# An antibody interface on a DUF3224 domain

This site on a DUF3224 domain-containing protein from Paraglaciecola posed a mixed chemical problem. Its strands and loops displayed glutamates, lysines and small polar residues alongside aromatic rings. A binder had to cover nonpolar surface without stripping water from charged groups and leaving them unpaired.

Target sequence: MQNLTGQFQIKDWQETTQSEYEEGKRSLAKVKLEYSGDIVGTSDLQYLLSYQADGSAEFVGFETIQASVNDISGYLILRHLGQFVNGVASSQFEIIQSSIDDNLIGLKGDFTSGENGVAGYTIHLN

Starting antibody Fv: VH: EVQLAESGGGLVQPGGSLRLSCAASGFNIRGYHMHWVRQVTGNGLEWVSTITAYWSTSYSDSVKGRFTVSRENAKNALFLQINGLRAGDTAVYYCARARPPRRSGLDLWGRGTLVTVSS VL: DIQMTQSPSSLSASLGDRVTITCRASQTINNELNWYQQKPGKAPKLLIYGASKLEIGVPSRFSGSGSGTDFTLTISSLQPEDFATYYCQQGKEFPVLTFGQGTRLEIK

The predicted pose of the binder on its target:
Amino acid sequence: MQNLTGQFQIKDWQETTQSEYEEGKRSLAKVKLEYSGDIVGTSDLQYLLSYQADGSAEFVGFETIQASVNDISGYLILRHLGQFVNGVASSQFEIIQSSIDDNLIGLKGDFTSGENGVAGYTIHLN
Amino acid sequence: EVQLAESGGGLVQPGGSLRLSCAASGFNIRGYHMHWVRQVTGNGLEWVSTITAYWSTSYSDSVKGRFTVSRENAKNALFLQINGLRAGDTAVYYCARARPPRRSGLDLWGRGTLVTVSS
Amino acid sequence: DIQMTQSPSSLSASLGDRVTITCRASQTINNELNWYQQKPGKAPKLLIYGASKLEIGVPSRFSGSGSGTDFTLTISSLQPEDFATYYCQQGKEFPVLTFGQGTRLEIK
């Protein structure tokens, strides 16, 4: 059984400062993505970002993907734990809910951003 | 020396197009949010467009649908394609960076490039 | 969108005067307000960020105060090089930037 792989494109990023500290800042980002590859669809997500003095950030968040996987349409809910360092975002995430296939629940994956707002993702099937 | 330098301005006819460039030196634009801000002679500053470090783009209502912002981090450059130009677009166009979120504000600006739309 | 209103729109003052410029946001922006100085023919220069913090290289006669919706830029003793236009700008709603309309400071 092969991993699910593909890309997503960031379509919108709206970010509001929650708190400001001398050495950092906490923000809430509302983000819209477009998925291709083994997952096809769109998503809305919210990240809570903790920026550090050098401009890097750690973030956590939830993402709802309205998706088609293996020609079955539904939604996935992902929980993210990630970081932003030197212009590169990456996350380790878990599928915590699925209306598409119960076997997807509990699977872990990751993404790493590339150029032009495109990131590669992998969901590990065991 | 840390700087931004705009180019590509000039005189154009109504309905014409230009491509503005902004070259960064002395720092890497990767990880920064980059902005275009314009100023009509004798008037205030008007935000035009943003491309975030995450490549999401935003535009003011006055330019939405006509302008396209882009960045090429490998070339350390920011661009603005400006189409469908009209008299109200005559302005000096500045590029500027936003420091990482710890410090808000546009702490580095270019000297600007003039776009003149003939009548 | 957050609206930024500066007052006054222009001001004449003498050397050595204390000058105060105000900026009001249409809704709370906490302390996410920046001040810029622009001299004729030049790009804007960041003076103050986070409402009250001086950018490096800015003379100590400049100060900022306020939070929420009401903000003030003060020049404690006006110098010849301070004749310029001053802009406030909100940084809370990213990526949208909103500038005040500007305050032109002239020598009397």

All structures and binding effects here were computed, so they are plausible estimates and not measurements. Binder residues carry H: or L: for the heavy or light chain, numbered sequentially along each, and target residues have no prefix. Each step made one change to the working design, the best up to that point, and was compared with it.

## CDR-H3 and CDR-L1 near Lys25 and Glu20

The first step put valine in place of H:Pro101, which lay against Lys25 and Tyr51 and hydrogen-bonded to Lys25 through its backbone. The variant underperformed in silico and was dropped. No reliable binding arrangement emerged, but proline's restraint on the backbone may have helped shape CDR-H3.

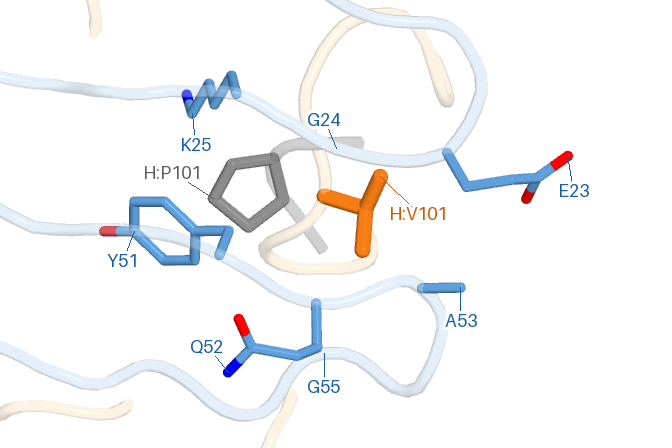
Valine (orange) in place of H:Pro101 (gray), with target residues including Lys25, Tyr51 and Ala53 in blue. Dashes in these pictures mark polar contacts in a single prediction; a bond that most other predictions lack is treated as absent in the text.

Next came tyrosine in place of L:Asn31, a hydrogen-bond partner of Glu20. This was predicted to be deleterious, and asparagine stayed. The complex was too uncertain to interpret, although a bulky ring could have been a poor substitute for a compact amide beside Glu20.

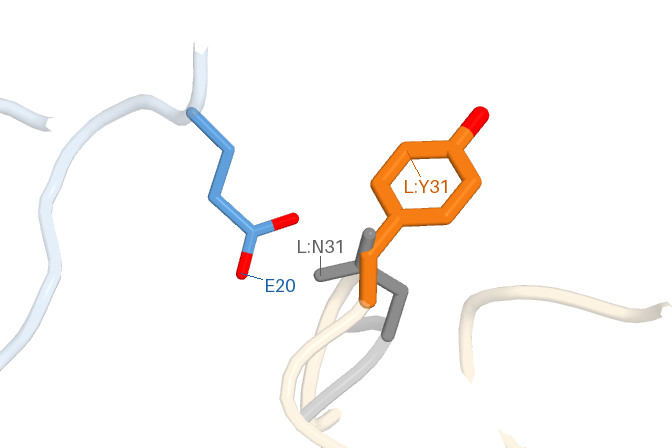
Tyrosine in place of L:Asn31, beside the target's Glu20.

## CDR-H2 and CDR-L3 around Trp13

Leucine was tried in place of H:Tyr54, which rested on Trp13 and Phe84 and hydrogen-bonded to Tyr51. It outperformed the working design in silico by a wide margin and was carried forward. Leucine gave up the hydrogen bond, kept the aromatic neighbours and added Ile10 and Ala89. Elsewhere, L:Glu32 gained packing and a backbone hydrogen bond with Glu20. A branched hydrocarbon probably fitted this nonpolar patch better than a flat, hydroxyl-tipped ring.

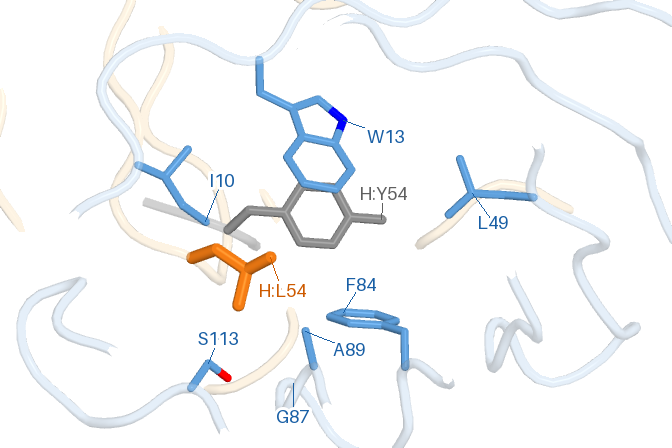
Leucine in place of H:Tyr54, among Ile10, Trp13, Phe84 and Ala89.

The following step set threonine in place of L:Pro95, which sat against Gln14. The change was predicted to be strongly deleterious and was discarded. The binder could not be placed with confidence, perhaps because proline had held CDR-L3 in a shape that matched the target strand.

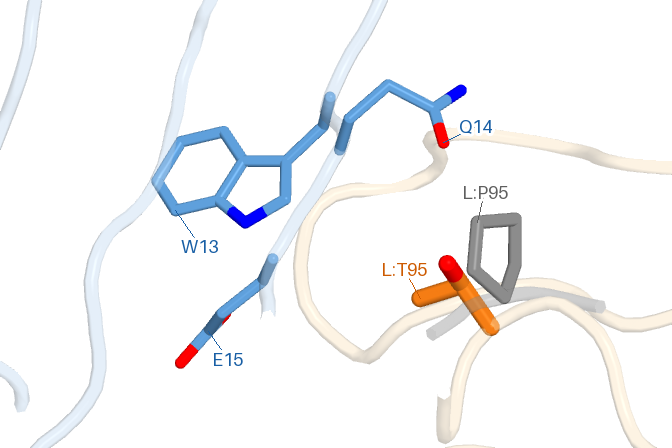
Threonine in place of L:Pro95, alongside Trp13, Gln14 and Glu15.

Arginine then went in place of H:Ser56, which only grazed Ile10 and Trp13. This variant fell far short of the working design in silico, so serine remained. No trustworthy contacts could be read, but there may have been too little room for a long, charged side chain. Light contact did not mean that a position would accept anything.

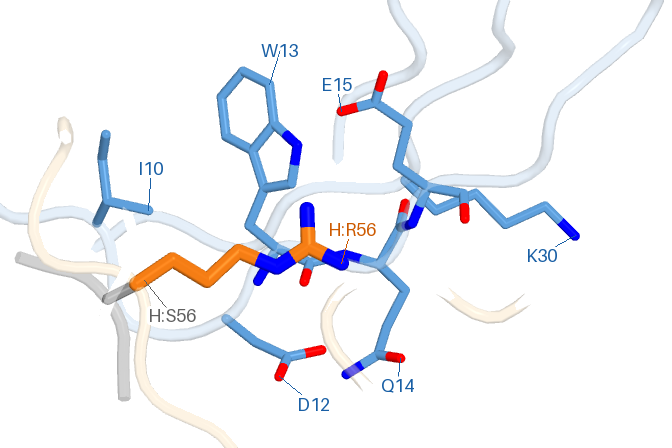
Arginine in place of H:Ser56, laid onto the earlier design's pose near Ile10, Asp12 and Trp13.

## CDR-H3 over Tyr51

Another change put leucine in place of H:Pro101, by then in contact with Lys25, Tyr51 and Gly55. It underperformed in silico and was not kept. Leucine touched Ala53 instead, and although H:Pro100 gained contact with Phe84, L:Glu32 lost its backbone hydrogen bond to Glu20. Together with the valine result, this suggested that proline's geometry mattered more than hydrophobic bulk.

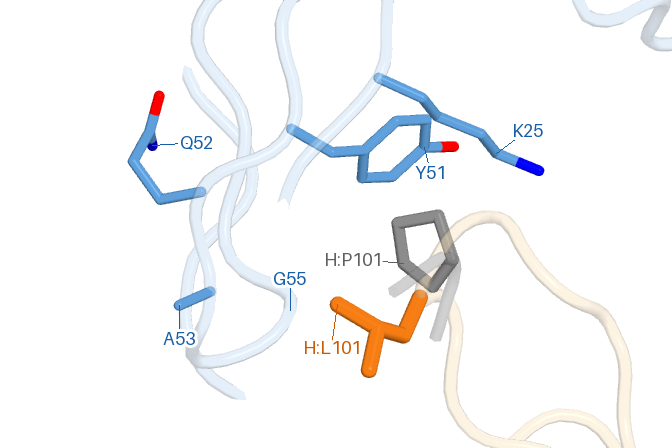
Leucine in place of H:Pro101, with Lys25, Tyr51, Ala53 and Gly55.

## CDR-H2 between Phe84 and Asn116

Threonine was tested in place of H:Leu54, which nestled among Ile10, Trp13, Phe84 and Ala89. The predicted effect was strongly deleterious, and leucine was retained. The variant had no dependable docked structure. Threonine was probably too short to fill the patch, and its hydroxyl poorly suited to such nonpolar surroundings.

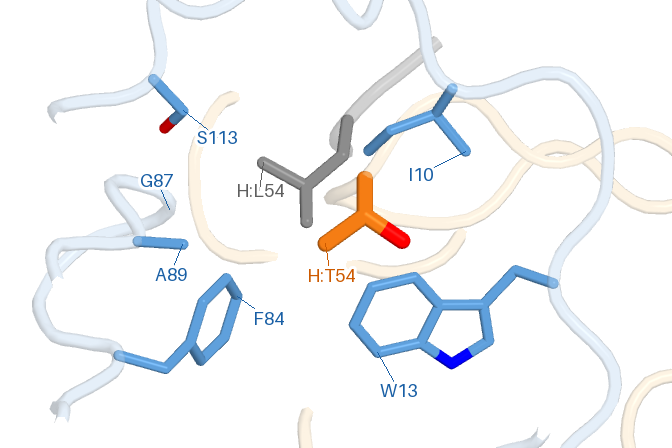
Threonine in place of H:Leu54, among Ile10, Trp13, Phe84 and Ala89.

One position along, threonine went in place of H:Trp55, which covered Glu115, Asn116 and Gly117. It underperformed heavily in silico and was set aside. Its placement on the target was unresolved. A small polar residue presumably could not replace a broad ring, which can lie close to the backbone where glycine leaves it exposed.

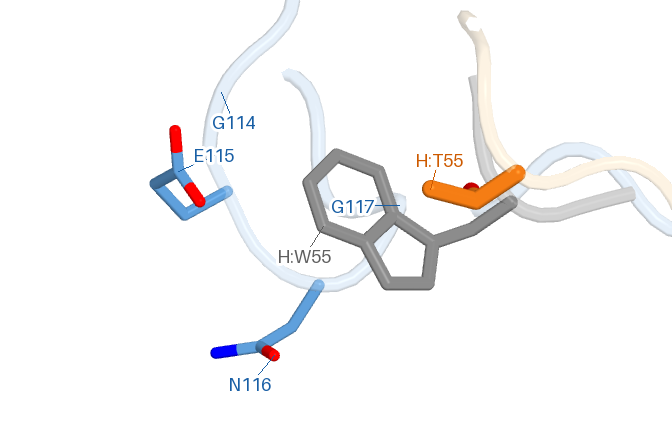
Threonine in place of H:Trp55, laid onto the earlier design's pose beside Glu115, Asn116 and Gly117.

Phenylalanine in place of H:Trp55 altered the same contact with Glu115, Asn116 and Gly117. This change was predicted to be neutral, and the working design kept tryptophan. The smaller ring no longer reached Glu115 but still lay on Asn116 and Gly117, suggesting that an aromatic face over that stretch was sufficient.

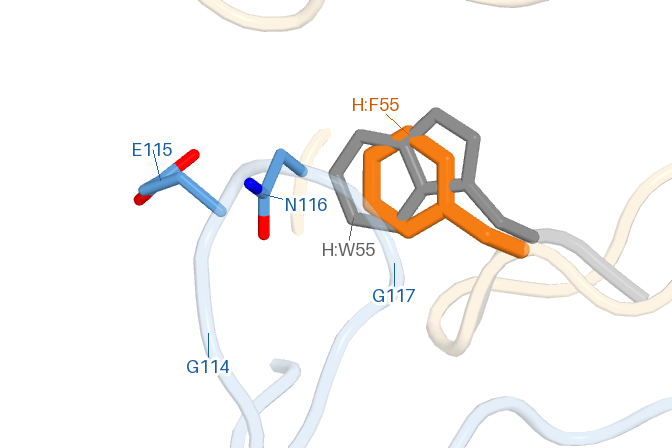
Phenylalanine in place of H:Trp55, beside Gly114, Glu115, Asn116 and Gly117.

## CDR-L1 and CDR-H3 from Thr17 to Gly24

The next step introduced leucine in place of L:Asn30, which made only glancing contact with Thr17, Gln18 and Glu20. Predicted to be beneficial, it joined the working design. Leucine settled against Thr17, while H:Arg102 gained a hydrogen bond to the backbone of Ala53. Threonine's methyl group may have offered a nonpolar foothold in this polar stretch, though the heavy-chain bond could also have contributed.

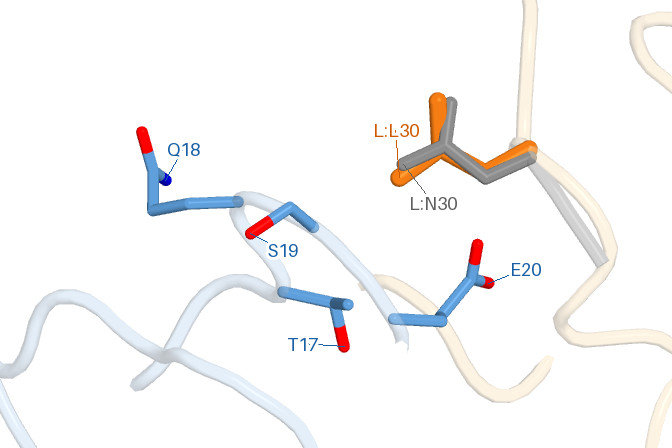
Leucine in place of L:Asn30, along Thr17, Gln18, Ser19 and Glu20.

Lysine was then put in place of H:Arg102, which leaned on Glu23, Gly24 and Ala53 besides making that hydrogen bond. The two designs performed about equally in silico, so lysine was not adopted. It kept contact with Glu23 and Ala53 and formed a salt bridge with Glu23, but lost Gly24 and the bond to Ala53. The gains and losses may have cancelled.

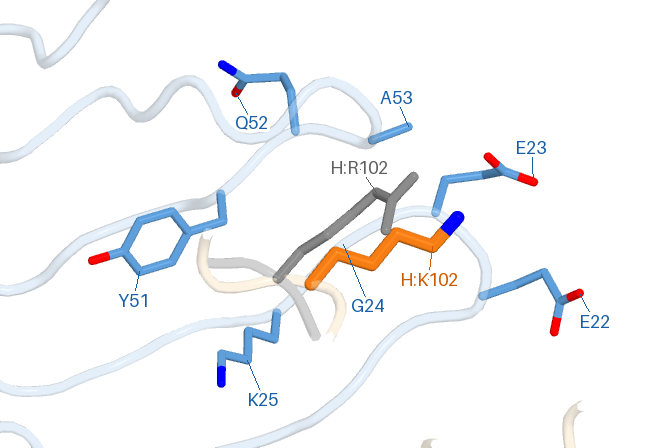
Lysine in place of H:Arg102, near Glu23, Gly24 and Ala53.

## The loops facing Trp13, Glu15 and Asn86

A reversion put tyrosine in place of H:Leu54, whose partners were still Ile10, Trp13, Phe84 and Ala89. It underperformed in silico, leaving leucine in position. Tyrosine reached Ile10, Trp13 and Phe84 but missed Ala89. With threonine also disfavored, leucine seemed to offer the best combination of size, shape and hydrophobicity among the residues tried.

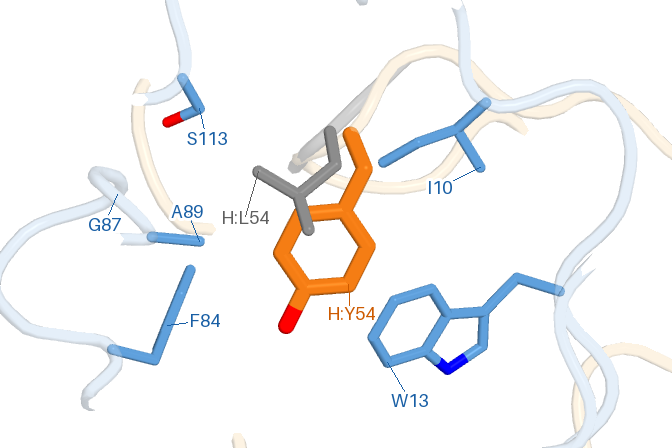
Tyrosine in place of H:Leu54, among Ile10, Trp13, Phe84 and Ala89.

In CDR-L3, tyrosine went in place of L:Phe94, which touched Trp13 and Glu15 and shared a backbone-to-backbone hydrogen bond with Glu15. The change was predicted to be deleterious and was rejected. The Glu15 interactions survived, but contact with Trp13 disappeared, as did the hydrogen bond from L:Glu93 to Thr16. Accommodating the hydroxyl may have shifted both ring and loop.

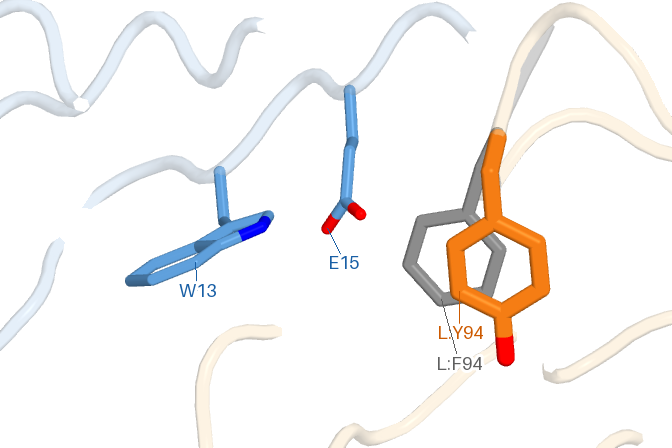
Tyrosine in place of L:Phe94, beside Trp13 and Glu15.

CDR-H1 received proline in place of H:Gly31, which brushed Asn86 and Gly87. The predicted effect was neutral, and glycine stayed. Proline rested against Asn86, but this contact apparently added little.

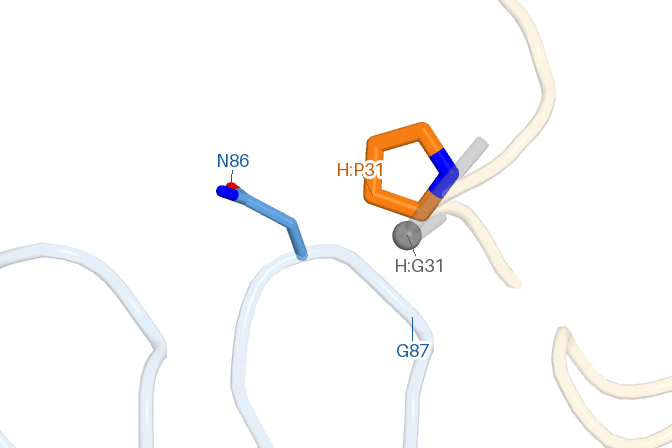
Proline in place of H:Gly31, next to Asn86 and Gly87.

Histidine was tried in place of L:Phe94, the residue lying against Trp13 and Glu15 and bonded to the latter's backbone. The variant underperformed in silico and was dropped. Histidine preserved the backbone bond but packed against neither residue, and L:Glu93 again lost its hydrogen bond to Thr16. Both replacements were more polar than phenylalanine, which pointed to a preference for a plain hydrocarbon ring.

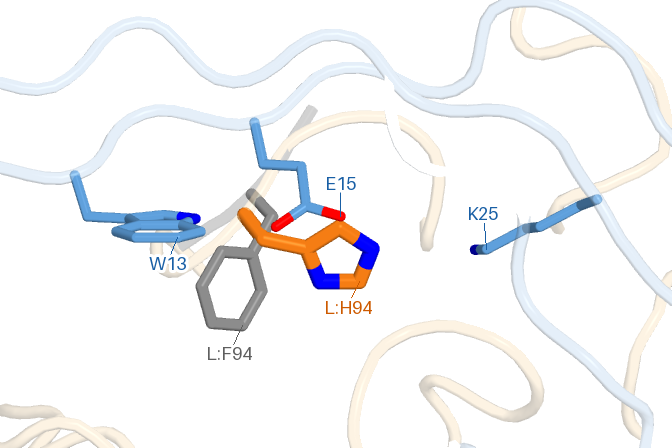
Histidine in place of L:Phe94, with Trp13, Glu15 and Lys25.

## CDR-H3 and CDR-L2 at Glu22 and Glu23

Proline went in place of H:Arg102, which contacted Glu23, Gly24 and Ala53 and hydrogen-bonded to the Ala53 backbone. It outperformed the working design in silico and was kept. Proline touched the same residues without the hydrogen bond or the charge, so contacts alone did not explain the gain. It may have stiffened CDR-H3 in a suitable shape, which neither arginine nor lysine would do.

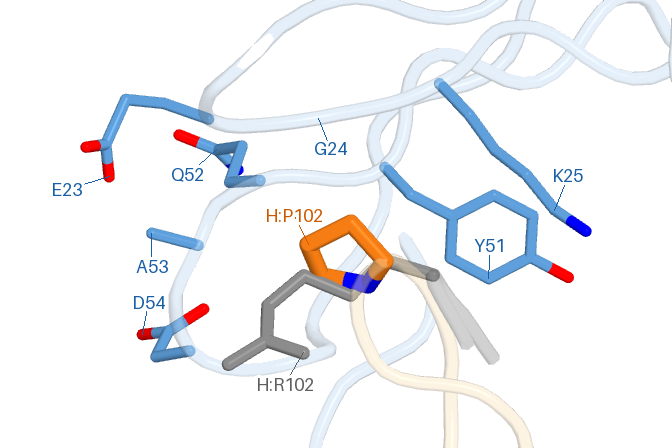
Proline in place of H:Arg102, near Glu23, Gly24 and Ala53.

Asparagine was tested in place of L:Lys53, which scarcely reached Glu22. The change was predicted to be neutral and was not carried forward. Asparagine made no consistent contact with the target, suggesting that the loose approach of opposite charges had been worth little.

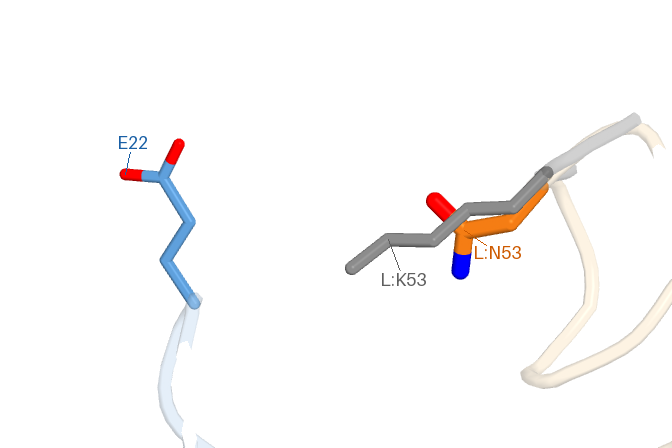
Asparagine in place of L:Lys53, with the target's Glu22.

## The whole interface

The best design carried leucine in place of H:Tyr54, leucine in place of L:Asn30 and proline in place of H:Arg102. It far outperformed the starting design in silico, and its interface was predicted with confidence.

Final design: VH: EVQLAESGGGLVQPGGSLRLSCAASGFNIRGYHMHWVRQVTGNGLEWVSTITALWSTSYSDSVKGRFTVSRENAKNALFLQINGLRAGDTAVYYCARARPPPRSGLDLWGRGTLVTVSS VL: DIQMTQSPSSLSASLGDRVTITCRASQTILNELNWYQQKPGKAPKLLIYGASKLEIGVPSRFSGSGSGTDFTLTISSLQPEDFATYYCQQGKEFPVLTFGQGTRLEIK

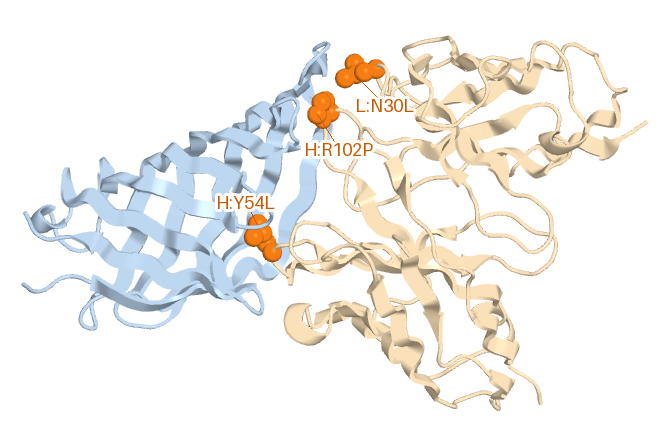
The final complex, with the target in pale blue, the binder in pale orange and the side chains that differ from the start as orange spheres.

On the heavy chain, the predictions favored a branched, nonpolar H:Leu54 against Ile10, Trp13, Phe84 and Ala89, an aromatic ring such as H:Trp55 over Asn116 and Gly117, and a small H:Ser56. They also favored H:Pro101 against Lys25 and Tyr51, and H:Pro102 against Glu23, Gly24 and Ala53.

On the light chain, they favored nonpolar L:Leu30 on Thr17, compact L:Asn31 beside Glu20, L:Phe94 on Trp13 and Glu15, and L:Pro95 on Gln14. The modelled complex also held salt bridges from H:Arg30 to Glu115 and from L:Glu32 to Lys25, though no step tested them.

The predictions argued against replacing H:Pro101 or L:Pro95, adding polarity at H:Leu54 or L:Phe94, removing the ring of H:Trp55, or adding bulk at H:Ser56 or L:Asn31. Despite the site's many acidic residues, they favored closely fitted nonpolar side chains and proline-rich loops over positive charge at the positions tried.